# Recognizing the helices and loops of sirohydrochlorin cobaltochelatase

This site on sirohydrochlorin cobaltochelatase poses a problem of mixed chemistry. Aliphatic and aromatic side chains lie beside histidines, charged groups and exposed loop backbone. A binder has to cover the nonpolar surface while leaving each polar group with either a partner or access to water.

Target sequence: MTTSHQIILLAHGSSDPRWCETFEKLAAPTLSSVEHSAIAYMELAEPSLDAIISAGKANGTLNYTIVPLFLAAGRHLRKDVPAMIEQLESEHGVHIKLADPIGKNPQLGDAIRDVVLQELADTGS

The starting binder is a helical miniprotein of 89 residues: MSEEEREDIRDAIESLRILIEILRIFERAPGRVPKRFFEALSAMAASDLMEEAMEELRRILERRGGGEAAEARREVEELVRKLEERLRQ

Folding the sequences together gives this model.
Amino acid sequence: MTTSHQIILLAHGSSDPRWCETFEKLAAPTLSSVEHSAIAYMELAEPSLDAIISAGKANGTLNYTIVPLFLAAGRHLRKDVPAMIEQLESEHGVHIKLADPIGKNPQLGDAIRDVVLQELADTGS
Amino acid sequence: MSEEEREDIRDAIESLRILIEILRIFERAPGRVPKRFFEALSAMAASDLMEEAMEELRRILERRGGGEAAEARREVEELVRKLEERLRQ
Repeated sequence: MTTSHQIILLAHGSSDPRWCETFEKLAAPTLSSVEHSAIAYMELAEPSLDAIISAGKANGTLNYTIVPLFLAAGRHLRKDVPAMIEQLESEHGVHIKLADPIGKNPQLGDAIRDVVLQELADTGS
Repeated sequence: MSEEEREDIRDAIESLRILIEILRIFERAPGRVPKRFFEALSAMAASDLMEEAMEELRRILERRGGGEAAEARREVEELVRKLEERLRQ
């Protein structure tokens, strides 16, 4: 194994498959272009964070970065996810970094600009 | 109400304020919110309260003449005001 790091895009999860399908479409550019990237759900959908880390550990990956696809930090990022990380690090003997949520990333503004530019191009030629 | 409920309300307000700023951008150009972009934002809901808020906003954006970012922004601002009032109880 030559990889030492896996990226995990994290969503809350939903029992409504339309929400999960939308998240998967949002994640698709990352999954197709970033080697050793995966999606995970906190609850209500598969794969779970534990499933991703268990599989990665079995393949020798010891370092992980979780990128939460949330607009704001909230209770999940202040409390629930850090607690899950602590337990997973202890249980699997891995190191997990938690990134800021996408909603706090200034690059979201760049994405919005690109969407606006696309809409303007579609109406004018 | 419980402290957990208060935390959920505060978290929703933070998310909705970010949404307001996004809507202000679309309000300037093109004036409408593209449906696929709104669906992507909805996938980032991190609580039942946020899911309910996004579903209500979806109904507003789908009305006849819908998708107007200014109308959506005003409705989200009103929701924030109501949530802030609940925190003061």

All structures and binding effects described here come from computation rather than measurement. A script chooses the substitutions and applies them to the parent sequence, meaning the best design so far, which is replaced only when a new design improves on it.

## The binder loop beside the target's last helix

The first design makes P30S in the loop after the binder's first helix, where Pro30 rests against target Glu119. The predicted effect is that binding gets neither stronger nor weaker. Serine only grazes that glutamate, which suggests that the proline's contact and rigidity contribute little here. The parent sequence keeps proline.

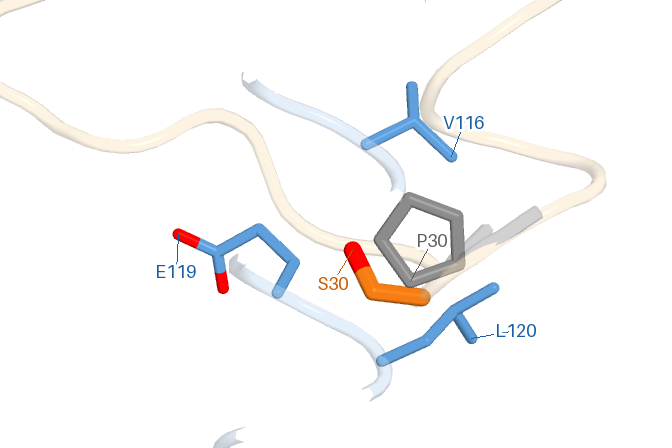
P30S beside target Val116, Glu119 and Leu120, with the old side chain gray, the new one orange and target residues blue. Each close-up shows one of several predicted models, with close polar atoms joined by dashes; a bond that most other predictions lack is treated as absent in the text.

A29R alters the neighboring binder residue, an alanine in marginal contact with target Val116. Set against the parent sequence, this design is predicted to underperform, and it is dropped. No reliable bound arrangement emerges, so it is only an inference that a long, charged side chain suits this nonpolar neighborhood poorly.

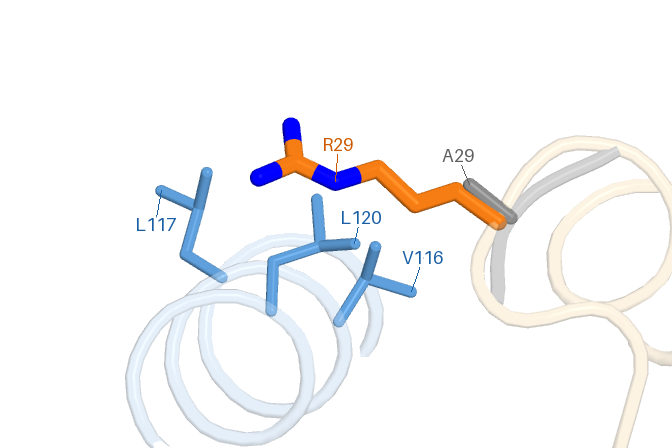
A29R laid onto the earlier design's pose, near target Val116, Leu117 and Leu120.

## The second helix and the nonpolar surface

A46I/S47N changes the binder's second helix. Ala46 lies against target Phe70 and hydrogen-bonds through its backbone to target His76, while binder Ser47 has no steady partner. The variant is predicted to bind more avidly than the parent sequence, and both substitutions are carried forward. Ile46 keeps alanine's contacts and adds a backbone hydrogen bond to target His12, which Asn47 also brushes. Elsewhere, binder Glu14 gains a salt bridge to target Arg78 as binder Glu4 loses one to target Arg75. Better seating against the target's loops may explain the gain, though neither substitution is tested alone.

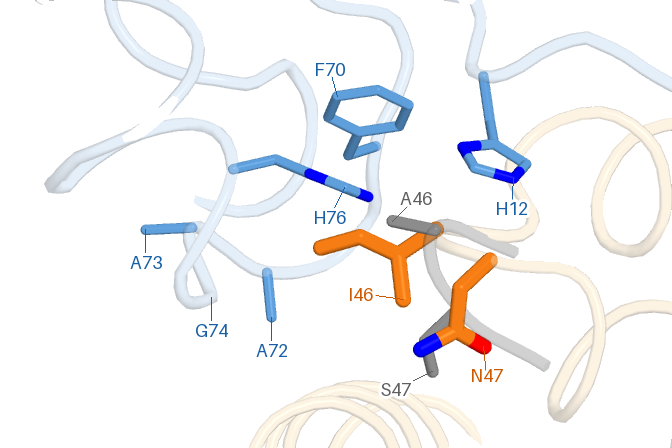
A46I/S47N with target His12, Phe70, Ala72 and His76.

In F37L/A43V, the original binder Phe37 contacts target Ile112 and Val115, and binder Ala43 meets target Thr22 and Phe23. The expected effect is binding of about the same strength, so the pair is not retained. Leu37 makes only glancing contact with target Val115, whereas Val43 extends its reach to target Trp19, and salt bridges rearrange along the binder's first helix. Gains and losses may cancel.

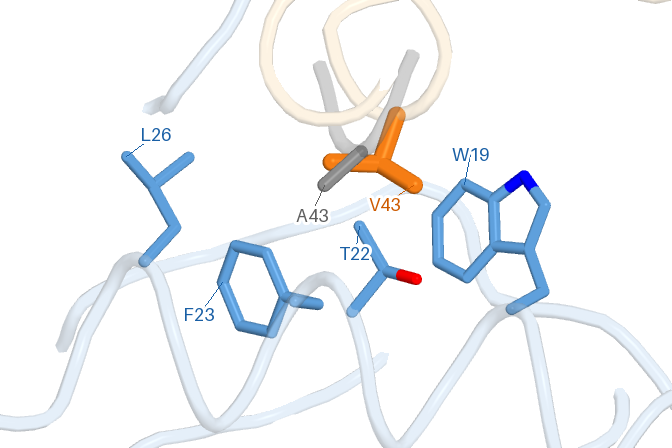
A43V among target Trp19, Thr22, Phe23 and Leu26.

F26V/M44V replaces binder Phe26, which covers target Ile112, Val115 and Val116, and binder Met44, which lies against target Leu69, Phe70 and Leu71. In the predicted standing, it falls far below the parent sequence and is discarded. The complex cannot be modelled with confidence. Valine is nonpolar but short, so lost reach at either or both positions is a plausible cause.

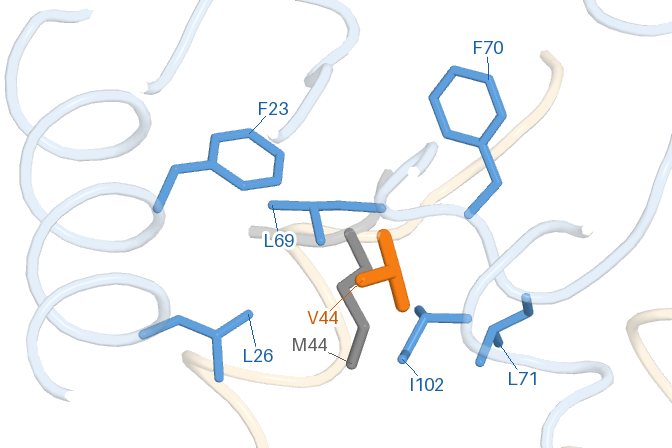
M44V surrounded by target Phe23, Leu26, Leu69, Phe70, Leu71 and Ile102.

I18V/D48T involves first-helix Ile18, which touches target Leu71 and Ala72, and second-helix Asp48, which hydrogen-bonds to target His12. This variant is expected to bind more tightly than the parent sequence, and it takes over that role. Val18 retains only the contact with target Leu71, and Thr48 skims target His12 and Leu44. These sparser contacts do not explain the improvement.

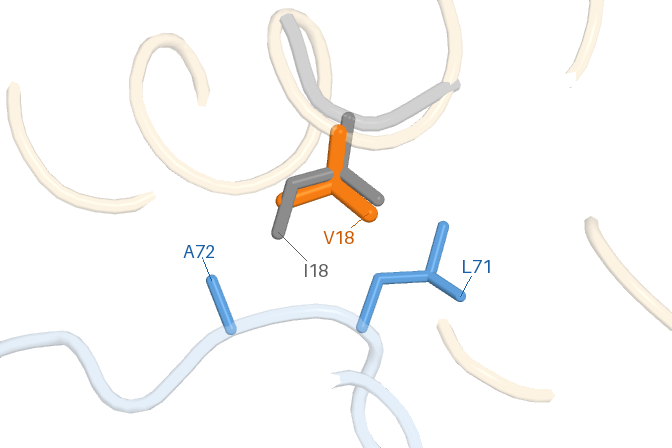
I18V next to target Leu71 and Ala72.

M44E changes only binder Met44, now nestled among target Leu26, Leu69, Phe70 and Leu71. The computed effect is that binding gets much weaker, and methionine stays. The variant has no dependable placement on the target. Glutamate approaches methionine in length, but its carboxylate is costly to strip of water, and these side chains probably offer no compensation.

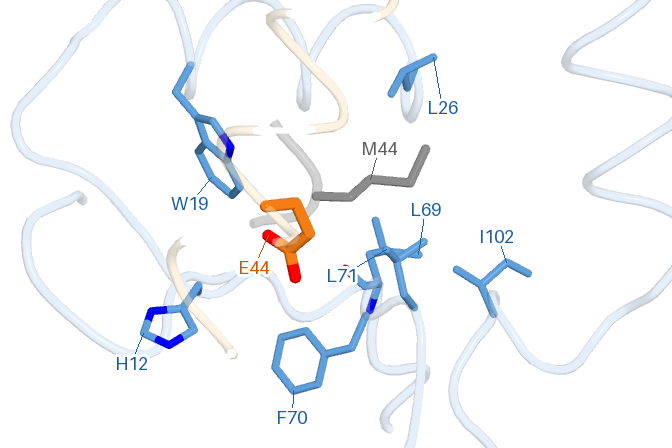
M44E with nearby target residues, including Leu26, Leu69, Phe70 and Leu71.

## The flanks and the histidine-bearing loops

S15F/P34K alters first-helix Ser15, which lightly touches target Leu71 and Ala72, and binder loop residue Pro34, which leans on target Val115 and Glu119. Compared with the parent sequence, the design is predicted to underperform severely and is set aside. Its bound geometry is uncertain. Phenylalanine could crowd the target loop, or losing proline could loosen the binder's own loop, but the two effects cannot be separated.

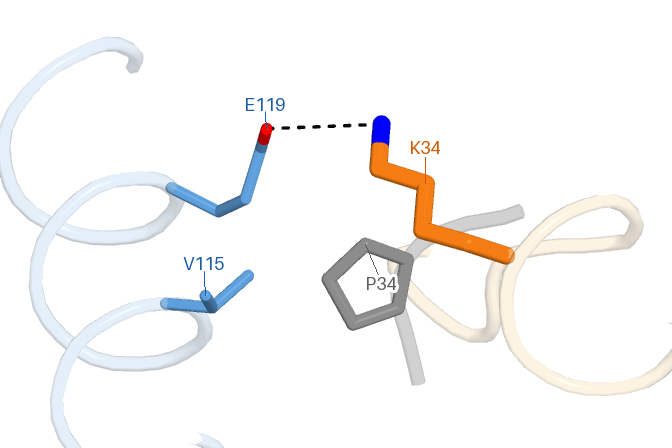
P34K alongside target Val115 and Glu119.

D11E lengthens an acidic side chain on the binder's first helix. Asp11 sits against target Gly74 and Arg75 and hydrogen-bonds to the latter's backbone. The variant is predicted to bind less avidly than the parent sequence, which keeps aspartate. Glu11 preserves those interactions and adds packing and hydrogen bonds with target His76, but binder Ile46 loses its backbone bond to that histidine. The longer side chain may disturb an existing arrangement, so added contacts need not be a net gain.

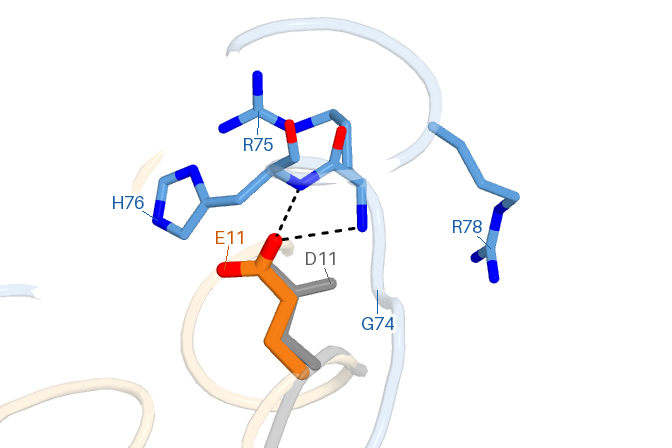
D11E at target Gly74, Arg75, His76 and Arg78.

I46F/E51R replaces binder Ile46, which contacts target Phe70 and His76 and bonds through its backbone to target His12 and His76, and third-helix Glu51, which hydrogen-bonds to target Ser14. The expected effect is far weaker binding, and neither substitution is kept. Phe46 lies against target His12 and Phe70 without the backbone bonds, while Arg51 reaches target Trp19 and the backbone of Gly13. The bulky ring may displace the binder's backbone, although the charge reversal could also be responsible.

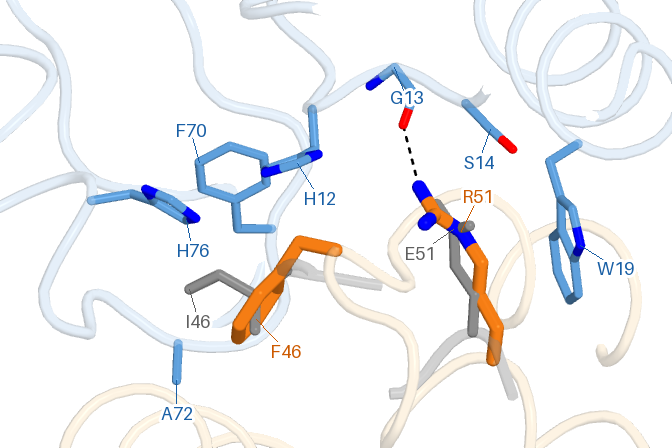
I46F/E51R near target His12, Gly13, Ser14, Trp19, Phe70 and His76.

## Packing against the target's helices

E39Q/A43H changes binder Glu39, which just reaches target Thr22, and binder Ala43, which faces target Thr22 and Phe23. Its computed standing is below that of the parent sequence, so it is not adopted. Gln39 settles against the threonine and His43 adds contact with target Trp19, but binder Ser42, Met44 and Ile46 lose their packing with target Trp19, Leu26 and His76, respectively. Accommodating the pair may shift the second helix.

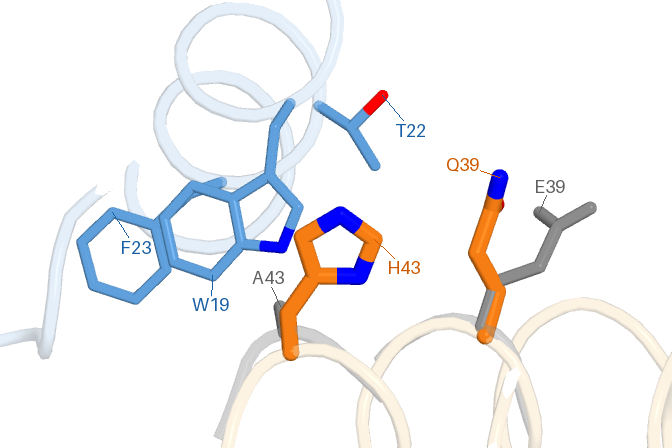
E39Q/A43H facing target Trp19, Thr22 and Phe23.

F37I exchanges the binder ring that spans target Ile112 and Val115 for a branched aliphatic group. The variant is expected to bind less well than the parent sequence, and phenylalanine remains. Ile37 touches only target Val115, and binder Pro34 loses contact with that valine. Shorter reach may contribute, but F37L/A43V gives up similar contacts without a predicted penalty. Either Val43 compensates there, or isoleucine's branching near the backbone carries its own cost.

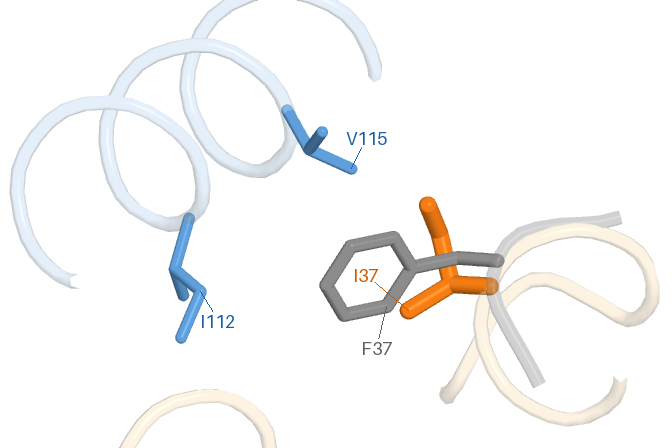
F37I opposite target Ile112 and Val115.

I22L substitutes an isomer for first-helix Ile22, which abuts target Ile112. The modelled effect is that binding gets much weaker, and the substitution is rejected. Leucine meets the same partner, yet binder Ser42 parts from target Trp19 and binder Met44 from target Phe70. These indirect losses suggest that side-chain shape here helps set how the binder's helices fit together.

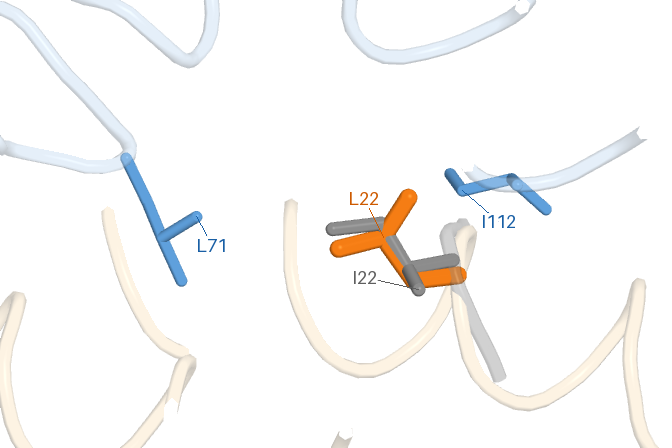
I22L with target Leu71 and Ile112.

## The third helix and the neighboring surfaces

M54R changes a methionine in the binder's third helix that has no consistent contact with the target. Set against the parent sequence, the design is predicted to outperform it by a wide margin and is carried forward. Arg54 hydrogen-bonds to target His12 and the backbone of target Gly13, so its long reach and hydrogen-bond donors probably suit this polar loop. Adjustments elsewhere may contribute too. Binder Glu4 and Glu7 gain salt bridges to target Arg75 and Arg78, respectively, while binder Glu14 loses its bridge and binder Ile46 leaves target Phe70.

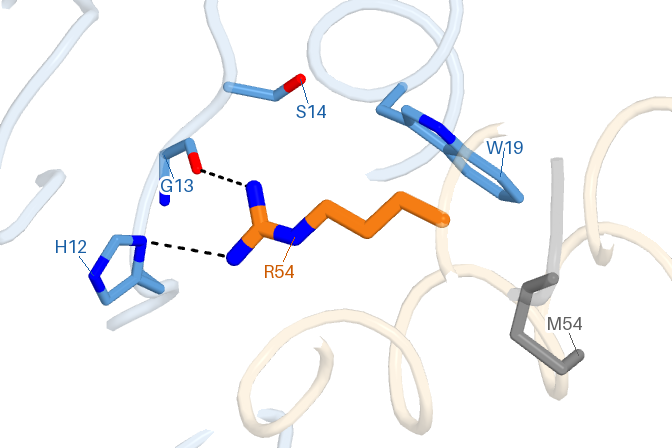
M54R near target His12, Gly13, Ser14 and Trp19, with the old binder laid onto the new pose.

E14D/F37W shortens binder Glu14, which rests on target Ala72, and enlarges binder Phe37 over target Ile112 and Val115. The variant is predicted to bind less avidly than the parent sequence and is dropped. Asp14 scarcely reaches the alanine, and Trp37 holds only the valine, which binder Pro34 no longer contacts. A larger ring does not ensure wider coverage, and poorer fit at either position could account for the decline.

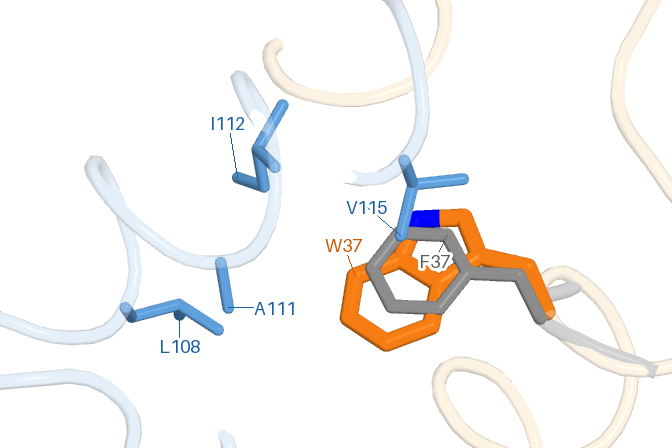
F37W beside target Leu108, Ala111, Ile112 and Val115.

F37Y/R58I adds a hydroxyl to the same binder ring and replaces third-helix Arg58, which lies against target Trp19 and the like-charged Arg18. The expected effect is a large weakening of binding, so the parent sequence stands. Tyr37 keeps contact with target Ile112 and Val115, while Ile58 keeps target Trp19 but loses Arg18. The binder arginine's packing may outweigh its charge repulsion, or the hydroxyl may be costly beside nonpolar groups.

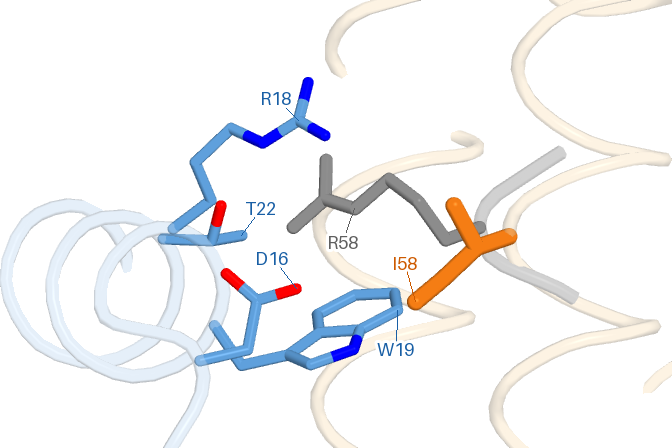
R58I near target Asp16, Arg18, Trp19 and Thr22.

L19Y/A43M enlarges binder Leu19, in slight contact with target Leu71, and binder Ala43, now against target Trp19, Thr22 and Phe23. The design is predicted to trail the parent sequence by a long way and is not kept. Tyr19 engages target Leu71 more fully and Met43 extends to target Leu69, but binder Ile46 and Asn47 both lose target Phe23. Crowding at position 43 would fit the designs containing histidine and the smaller valine, although none isolates that position.

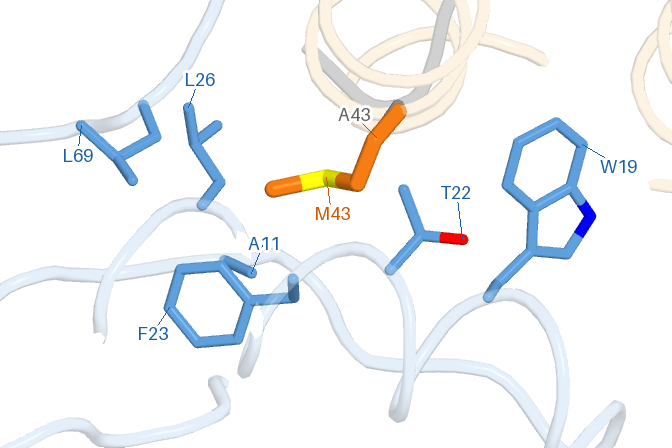
A43M among target Ala11, Trp19, Thr22, Phe23, Leu26 and Leu69.

## The interface as a whole

The best design combines I18V/A46I/S47N/D48T/M54R. It is predicted to bind far better than the starting binder, and its interface is modelled with confidence.

Final sequence: MSEEEREDIRDAIESLRVLIEILRIFERAPGRVPKRFFEALSAMAINTLMEEAREELRRILERRGGGEAAEARREVEELVRKLEERLRQ

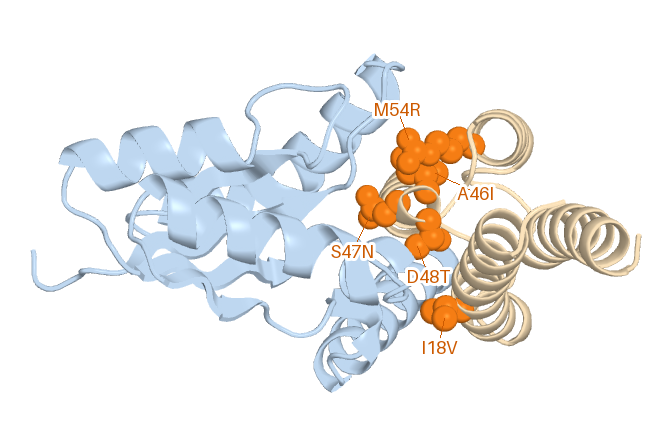
The final complex, with the target pale blue, the binder pale orange and side chains that differ from the start as orange spheres.

The predictions favor a nonpolar center with closely matched shapes. Binder Met44 supplies a long, uncharged side chain to target Leu26, Leu69, Phe70, Leu71 and Ile102. Binder Ile22, Phe26 and Phe37 cover the target helix around Ile112, with isoleucine preferred to leucine at position 22 and no tested replacement improving on phenylalanine at 37. A small residue appears safest at binder position 43.

Around that center, they favor polar groups that reach the target's loops. Binder Arg54, the only gain traced to a single substitution, engages target His12 and Gly13. In the final model, binder Asn47 bonds to the backbone of target His12 and Leu69, while binder Ile46 has traded its earlier contacts for target Trp19 and Phe23. Binder Glu4, Glu7, Asp8 and Asp11 form an acidic face for target Arg75, Arg78 and Lys79.

The predictions disfavor glutamate at binder positions 11 and 44 and arginine at 29. Less certainly, because the evidence comes from paired substitutions, they also disfavor shortening 26 or 44 and placing bulky groups at 43 or an aromatic ring at 46.